Changing a nanobody against a DUF493 protein

The starting design was a 115-residue nanobody set against a DUF493 domain-containing protein from Sphingobacteriaceae. Every complex described here was modelled, and every outcome was a prediction from those models, not a measurement.

Target sequence: MSELNNNINIEDIQDGDNNKDFYTNFREKLIAVEKFPSLYKFKFIVKADLEKIAQVKQVFTHASTKYAEKESSGGKYKSITVETFVNNADEVIDYYKEVSKIESVIML

Starting nanobody: QLQLVESGGGLVQAGGSMRLSCAASRNIEYNFMGWHRQAPGKQRELVAKIGVVGFHYADSVKGRFTISRDNTKNTVYLQMNSLKVEDTAVYYCAADDYEEEREYWGQGTQVTVSS

Structure prediction before any mutation:
């Protein structure tokens, strides 16, 4: 991929003293557009690496969880769509935070 | 497949503000979107990028520029405040599509900051 960074660095978006309000803003956006509790759909991009895919799946343990995977056109990446039940916006954010700990996962 | 059209550029006085828009020809909800700029004689540089959950800004624009998106309008914005002469450049909207392994670019819009 060209000039766009493949990853959002979680350290650049962590809720700190003065520099990041990203999760606070995202929570407000979620509450405004999503009716909780609901089935929420996540989409992640990883390099086509079975270890990374397994690590993403390990984050989502709720019984309602369903996955869909799609290979990129050149086979460099896989997209993973995860649909799972969530009670509120904070649970969505917690899932993003857990996935962000996995190296080289691109959160869409 | 994806067309990006920038608008909102022009001439502005130093210290002023300007908002750029980037209209996409289809849904961009799951695309990384970004703004780049290229000043005369310089390499194109990333200004800001936005995904679903996060954003990133170049150090040179932090606190002055804000990227945002409205997925219902398939549009990305760059709000530029406290503009400086060194912000003068052609600004390009870009999208990465990781499933297609493609990048898409707009044609650019000129921003000129006069003293």
């Amino acid at each position: 991929m060209s000039e766009l960074n493949n990853n959002i660095n979680i350290e650049d978006i962590q809720d700190g003293d003065n520099n990041k309000d990203f999760y606070t803003n995202f929570r407000e956006k979620l509450i405004a557009v999503e009716k909780f509790p609901s089935l929420y759909k996540f989409k992640f991009i990883v390099k086509a690496d079975l270890e990374k895919i397994a690590q993403v799946k390990q984050v989502f343990t709720h019984a309602s969880t369903k996955y869909a995977e799609k290979e990129s056109s050149g086979g460099k990446y896989k997209s993973i769509t995860v649909e799972t039940f969530v009670n509120n916006a904070d649970e969505v954010i917690d899932y993003y935070k857990e996935v962000s700990k996995i190296e080289s996962v691109i959160m869409l | 497949q994806l067309q990006l059209v920038e608008s909102g550029g022009g001439l502005v006085q130093a210290g002023g503000s300007m908002r750029l828009s980037c209209a996409a020809s289809r849904n961009i909800e799951y695309n990384f979107m970004g703004w780049h700029r290229q000043a005369p004689g310089k390499q194109r540089e990333l200004v800001a990028k936005i995904g679903v959950v996060g954003f990133h800004y170049a150090d040179s624009v932090k606190g002055r520029f804000t990227i945002s998106r409205d997925n219902t309008k398939n549009t990305v914005y760059l709000q530029m405040n406290s503009l400086k002469v060194e912000d003068t450049a052609v600004y390009y909207c870009a999208a990465d599509d990781y499933e297609e392994e493609r990048e898409y670019w707009g044609q650019g819009t000129q921003v000129t900051v006069s003293s």

Numbering runs sequentially along each chain, without an antibody scheme, and residues belong to the binder unless identified as the target's.

In CDR1, Y30 lay against target K43 and L108. V52, V53 and F55 of CDR2 covered a hydrophobic patch formed by target F22, F26, Y96, M107 and L108. In CDR3, Y98 rested against target I45, Y77 and I106, while E99, E100 and E101 followed the target's S72–K76 loop. The target's N-terminal tail ran alongside the nanobody. Each round applied mutations to the best design so far, called the incumbent.

Round 1 tried G54V/E100D/E101L. G54 had grazed target I8, I13 and F22, and E100 had a backbone hydrogen bond to target S73. E101 had hydrogen-bonded to target S72 and the backbone of target G74, G75 and K76. The combination was predicted to be severely damaging, and no reliable pose emerged. A leucine side chain cannot accept hydrogen bonds, a plausible cause, though the other mutations may have contributed.

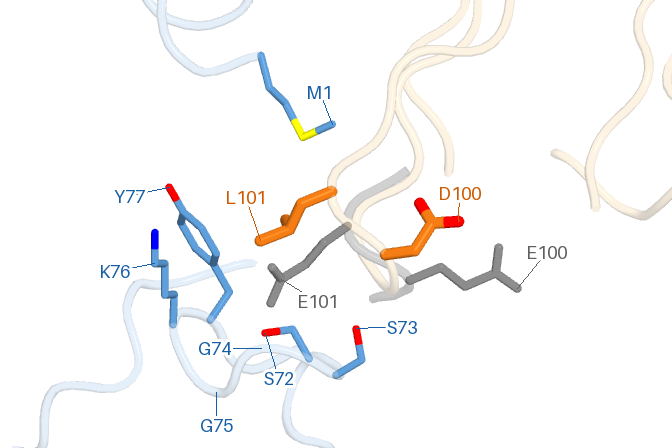
E101L and E100D are shown beside target S72 through Y77, with old side chains gray, new ones orange and target residues blue. In every panel, a dashed line is a polar contact in that particular model; the text follows the consensus of the predictions, so the two can differ.

Round 2 introduced G51A/E99M/R102K. G51 and R102 had only brushed the target's tail, whereas E99 had formed salt bridges with target K43 and K70 and a hydrogen bond to target S79. These mutations were predicted to be tolerated, with no gain, so the incumbent stayed. M99 kept the backbone bond to target S73 and lay along target I45, K70 to S72, and S79. Packing by its long, flexible side chain may have offset the lost charge.

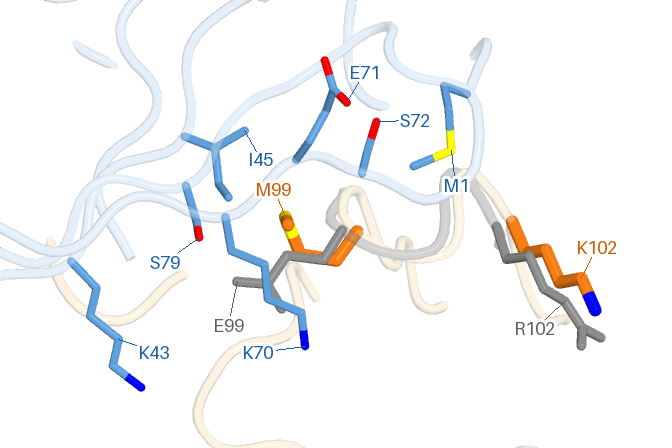
E99M and R102K appear with target M1, K43, I45, K70 and S79.

In round 3, F55M/E99N replaced the ring resting on target F22 and the glutamate bridging target K43 and K70. The pair was predicted to be damaging. Without a dependable pose the reason remained uncertain, but asparagine offers neither glutamate's charge nor methionine's reach.

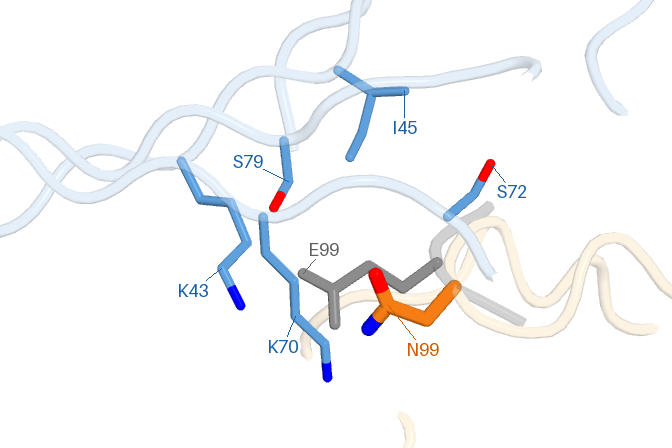
E99N is drawn with target K43, I45, K70 and S79.

Round 4 combined G51A/E103R, at positions that had skimmed target I8 and leaned on target S2, respectively. Predicted to be advantageous, both mutations were carried forward. The pose shifted, bringing V52 against target Y96, Y98 against target I8 and W105 against target L4. A51 only grazed target M107, and R103 target N5 and I8, so the benefit may have come from this resettling.

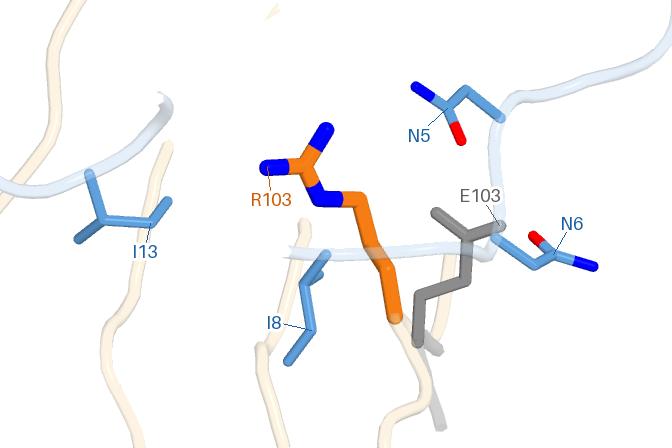
E103R is shown near target N5, N6 and I8, with the old binder laid onto the new pose.

Round 5, F55S/E99S, revisited the contacts with target F22 and with target K43 and K70. The serines were predicted to be damaging. S55 left target F22 and scarcely reached target D17, while S99 kept its backbone bonding to target S73 but lost the salt bridges. Serine was probably too short at one or both sites.

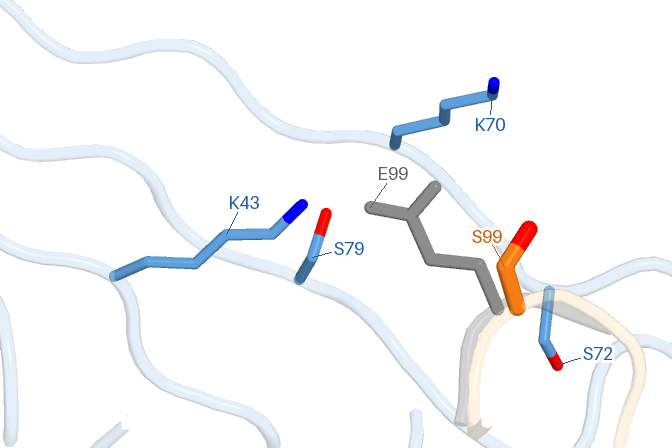
E99S appears beside target K43, K70, S72 and S79.

Round 6 made E100N/E101S, changing the glutamates bonded to the target's S72–K76 loop. Here the predicted damage was severe. N100 held no lasting contact, and S101 merely skimmed the loop without its hydrogen bonds. Polarity alone seemed insufficient, perhaps because the loop required a carboxylate at the right distance.

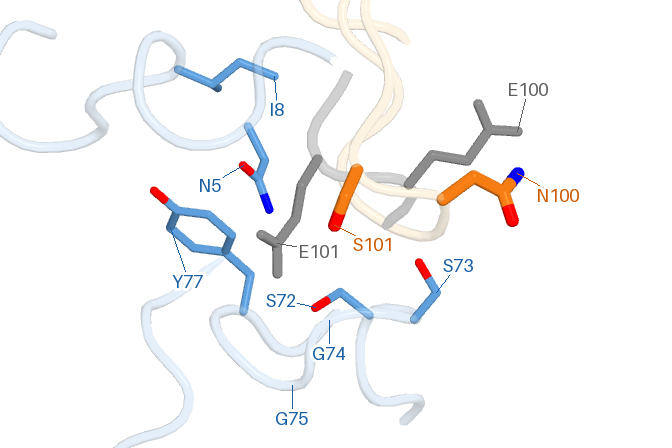
E101S and E100N are drawn with target S72, S73, G74, G75 and Y77.

Round 7 tested A51K/D96M/E101Y. A51 had been just within reach of target M107, D96 against target I8, and E101 bonded into the target loop. This set was predicted to be strongly damaging and could not be placed with confidence. Tyrosine may have fitted the loop poorly, although the added bulk or altered charge at the other positions could also have mattered.

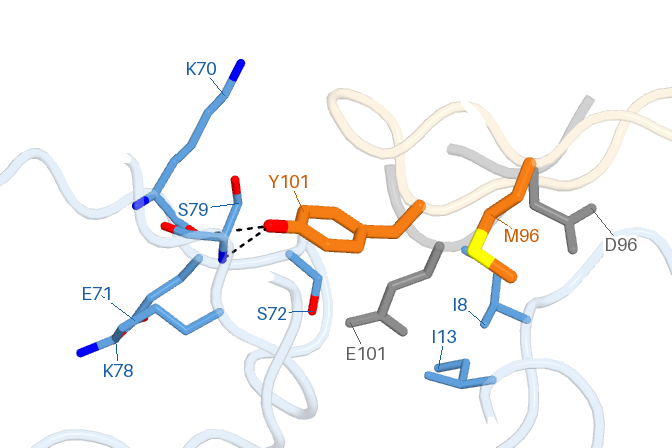
E101Y and D96M appear with target I8, I13, K70, S72 and S79.

In round 8, F32E/A51G/R103E changed a ring lying on target I13 and I106 and reverted the lightly touching residues from round 4. The result was predicted to be damaging. In a shifted pose, E32 met target I8 and E103 met target M1, while D96 and Y98 lost target I8. The cost of putting charge among hydrophobic residues could not be separated from that of undoing the earlier gain.

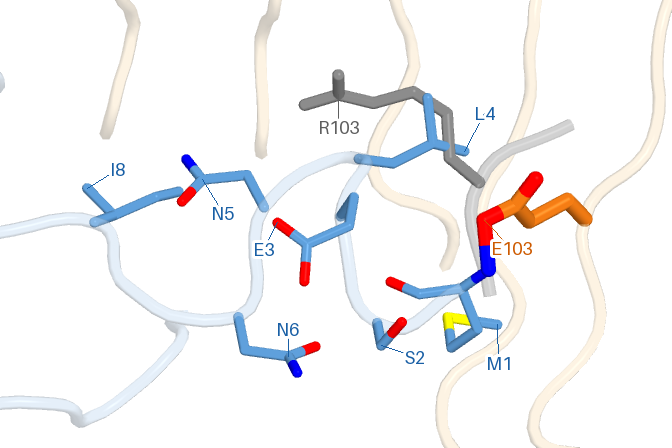
R103E is shown with target M1 through N6 and I8.

Round 9 brought D97L/E99G. D97 had hardly met target I8, while E99 had paired with target K43 and K70. The mutations were predicted to be heavily damaging, leaving no trustworthy pose. Glycine removes the side chain and frees the backbone, which may have loosened CDR3, though leucine's share was unknown.

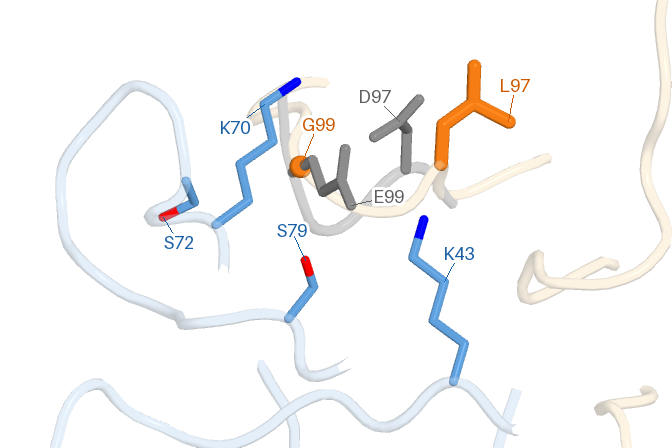
E99G and D97L are drawn with target K43, K70 and S79, with the variant laid onto the earlier pose.

Round 10 applied D96I/E99Y to the aspartate beside target I8 and the glutamate between target K43 and K70. This was predicted to be damaging. I96 reached target I8, D12 and I13, and Y99 lay along target K70 to S72, but the salt bridges vanished and V52 lost target F26 and Y96. The new packing apparently failed to repay those losses.

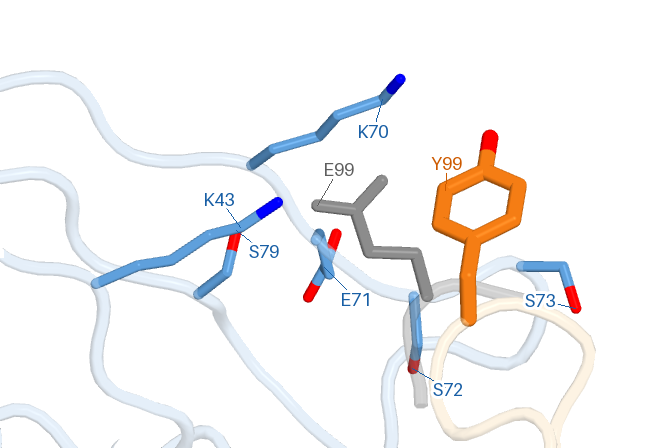
E99Y appears with target K43, K70, E71, S72 and S73.

Round 11 paired V52G/R103E. V52 had nestled against target F26, Y96 and L108, and R103 had grazed the target's tail. The change was predicted to be damaging. The pose moved, E103 bonded to target S2, G52 made only faint contact with target M107 and L108, and V53 lost its packing against target M107. Reduced coverage of the hydrophobic patch was a likely contributor.

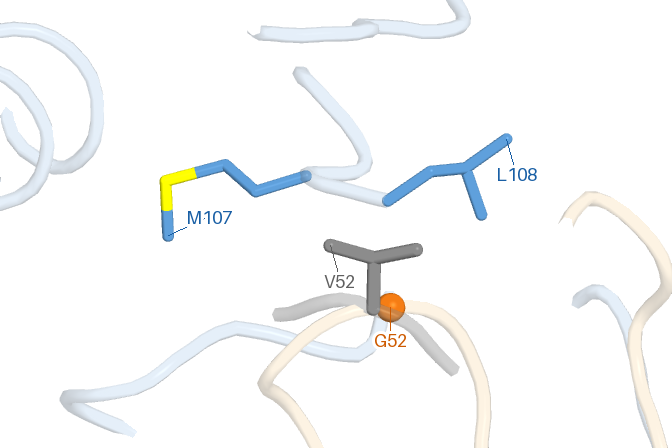
V52G is shown beside target M107 and L108, with the old binder laid onto the new pose.

In round 12, E99Y/E101Q altered both the bridges to target K43 and K70 and the bonds into the target loop. It was predicted to be severely damaging, with no convincing pose. Glutamine retains glutamate's length, so charge may have mattered at position 101, but E99Y had already appeared in a damaging pair.

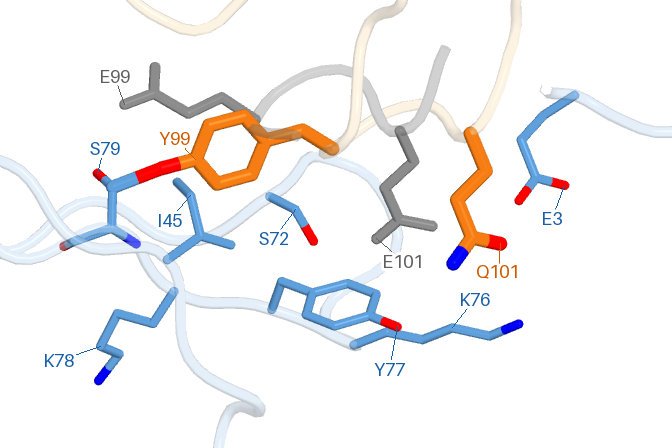
E101Q and E99Y are drawn with target I45, S72, K76, Y77 and S79.

Round 13 tried Y30N/V53L. Y30 had covered target K43 and L108, and V53 had sat among target F22, Y23, Y96 and M107. Together they were predicted to be damaging. L53 kept those neighbours and added target F26, whereas N30 almost lost touch with its own. Removing the ring may have cost more than leucine supplied.

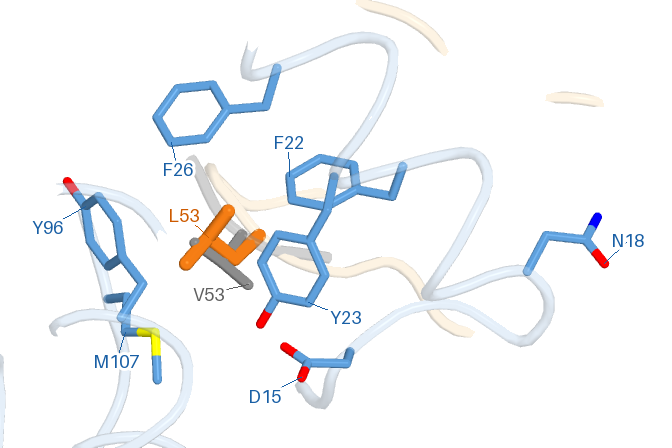
V53L appears among target F22, Y23, F26, Y96 and M107.

Round 14 made F32L/D96F, where F32 had contacted target I13 and I106, and D96 target I8. The prediction classed the pair as damaging. L32 turned to target I8 and F96 to target Y77, while Y30, V52 and Y98 lost target L108, Y96 and I8, respectively. The bulky new ring may have disturbed the surrounding fit.

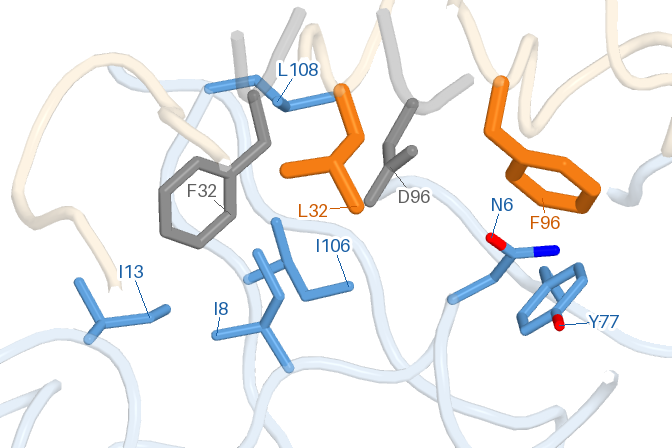
F32L and D96F are shown with target I8, I13, Y77 and I106.

Round 15 combined Y30D/F32L/R103E. Y30 had rested on target K43 and L108, F32 on target I13 and I106, and R103 lightly on the target's tail. The set was predicted to be advantageous and became the incumbent. In a new pose, D30 formed a salt bridge with target K43, L32 met target I8, and E103 bonded to the backbone of target M1. The salt bridge, unavailable to the earlier asparagine, was an attractive explanation, but Y30D was never tested alone.

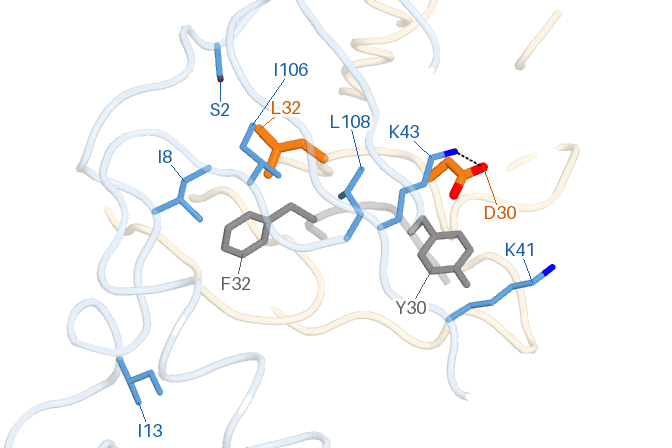
F32L and Y30D appear with target I8, I13, K43, I106 and L108.

Round 16 introduced V52L/E103R. V52 had touched target F26 and L108 and shared a backbone bond with target M107, while E103 had held target M1. Both were carried forward, as the pair was predicted to be advantageous. L52 kept the same partners, perhaps filling the space better. The pose shifted, R103 lay against target N6 and I8, and new backbone bonds joined R103 to target N6 and F55 to target I13, so a better fit to the tail may also have helped.

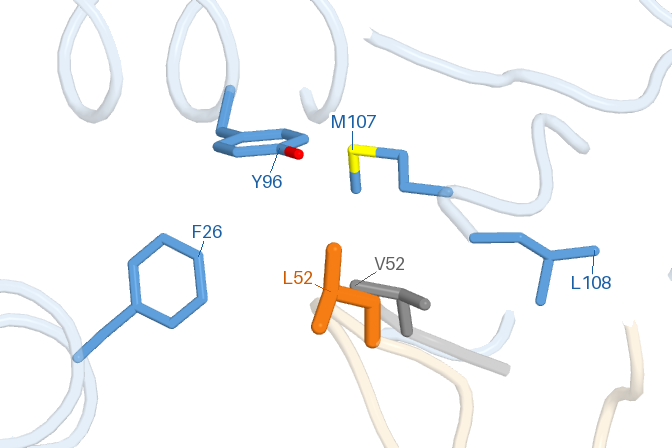
V52L is drawn with target F26, Y96, M107 and L108.

Round 17 tested H56I/Y98Q. H56 had leaned on target I13, and Y98 had spanned target I8, I10, I45, Y77 and I106 while bonding to the backbone of target N9. The substitutions were predicted to be damaging. As the pose moved, Q98 retained only target I45, Y77 and I106, and I56 just brushed target N9. Both had largely released the tail, which probably explained the setback.

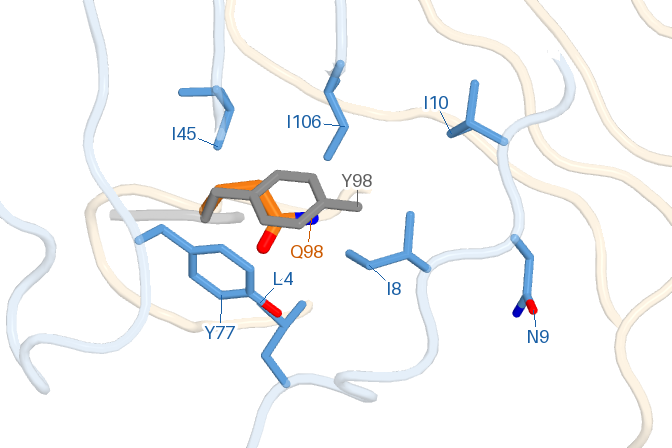
Y98Q is shown among target I8, N9, I10, I45, Y77 and I106.

Round 18 applied L52E/H56I/D97S. L52 had lain against target F26 and L108, H56 against target I13, and D97 marginally against target I8. This trio was predicted to be damaging. All three kept those contacts, and E52 even gained a salt bridge with target K29. The cost of removing water from a carboxylate on a hydrophobic patch may have been responsible, as may F55's loss of backbone bonds to target I13 and D15.

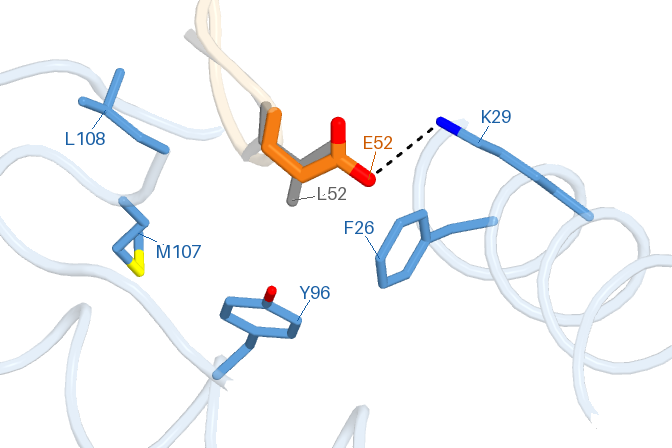
L52E appears with target F26, K29, Y96, M107 and L108.

In round 19, L52W/E101R replaced the leucine on target F26 and L108 and the glutamate in the target loop. The pair was predicted to be severely damaging. The pose changed, with R101 leaving the loop to graze target N6 and N7, W52 trading target F26 for target K43, and V53 losing target M107. Charge reversal and added bulk plausibly disrupted both sites.

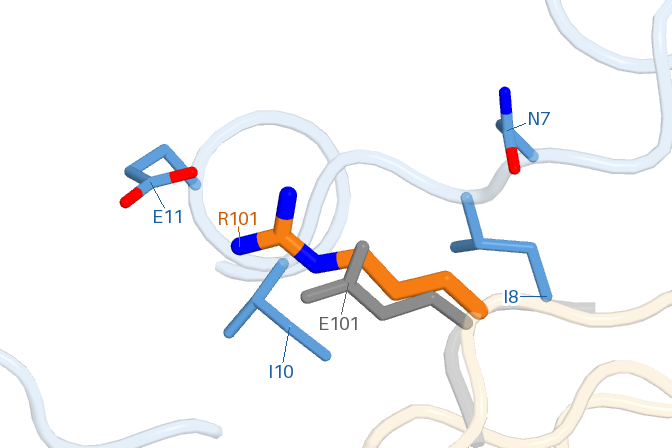
E101R is drawn with target N7, I8, I10 and E11, with the old binder laid onto the new pose.

The best design overall came from round 16. It carried Y30D/F32L/G51A/V52L/E103R, a set predicted to be strongly advantageous over the start, and its interface was modelled with confidence.

Final nanobody: QLQLVESGGGLVQAGGSMRLSCAASRNIEDNLMGWHRQAPGKQRELVAKIALVGFHYADSVKGRFTISRDNTKNTVYLQMNSLKVEDTAVYYCAADDYEEERRYWGQGTQVTVSS

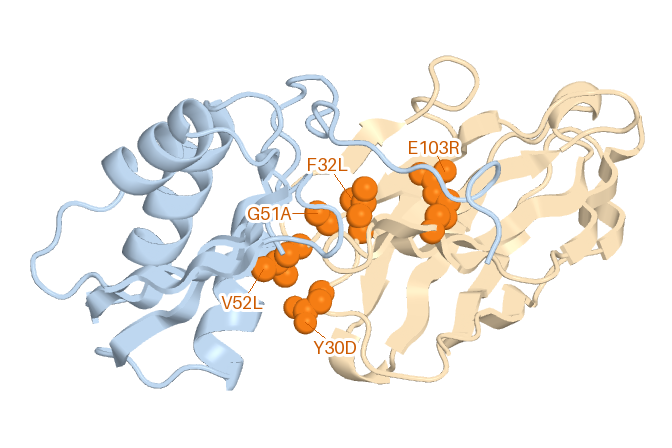
The whole final complex shows the target in pale blue and the binder in pale orange, with side chains that differ from the start as orange spheres.

Because mutations always came in groups, the preferences at single positions were inferences. Most consistently, the predictions favored glutamate at 101, hydrogen-bonded into the target's S72–K76 loop, since every set that replaced it was severely damaging. Position 99 suited a long, flexible side chain beside target K70, either glutamate or methionine, and sets with short or aromatic replacements fared worse.

On the target's hydrophobic patch, the predictions favored medium aliphatic side chains, L52 and V53, over sets placing glycine, glutamate or tryptophan at 52. They also favored an acidic D30 facing target K43 and an aromatic Y98 linking the target's tail to its strands. L32 and A51 accompanied gains without a clear role of their own. K49, F55, H56, D96 and R103 engaged the tail, although contacts there changed often enough to deserve caution. Above all, the predictions argued against giving up the loop's hydrogen bonds, shortening residue 99, or placing a large hydrophobic residue at 96, even when new contacts appeared elsewhere.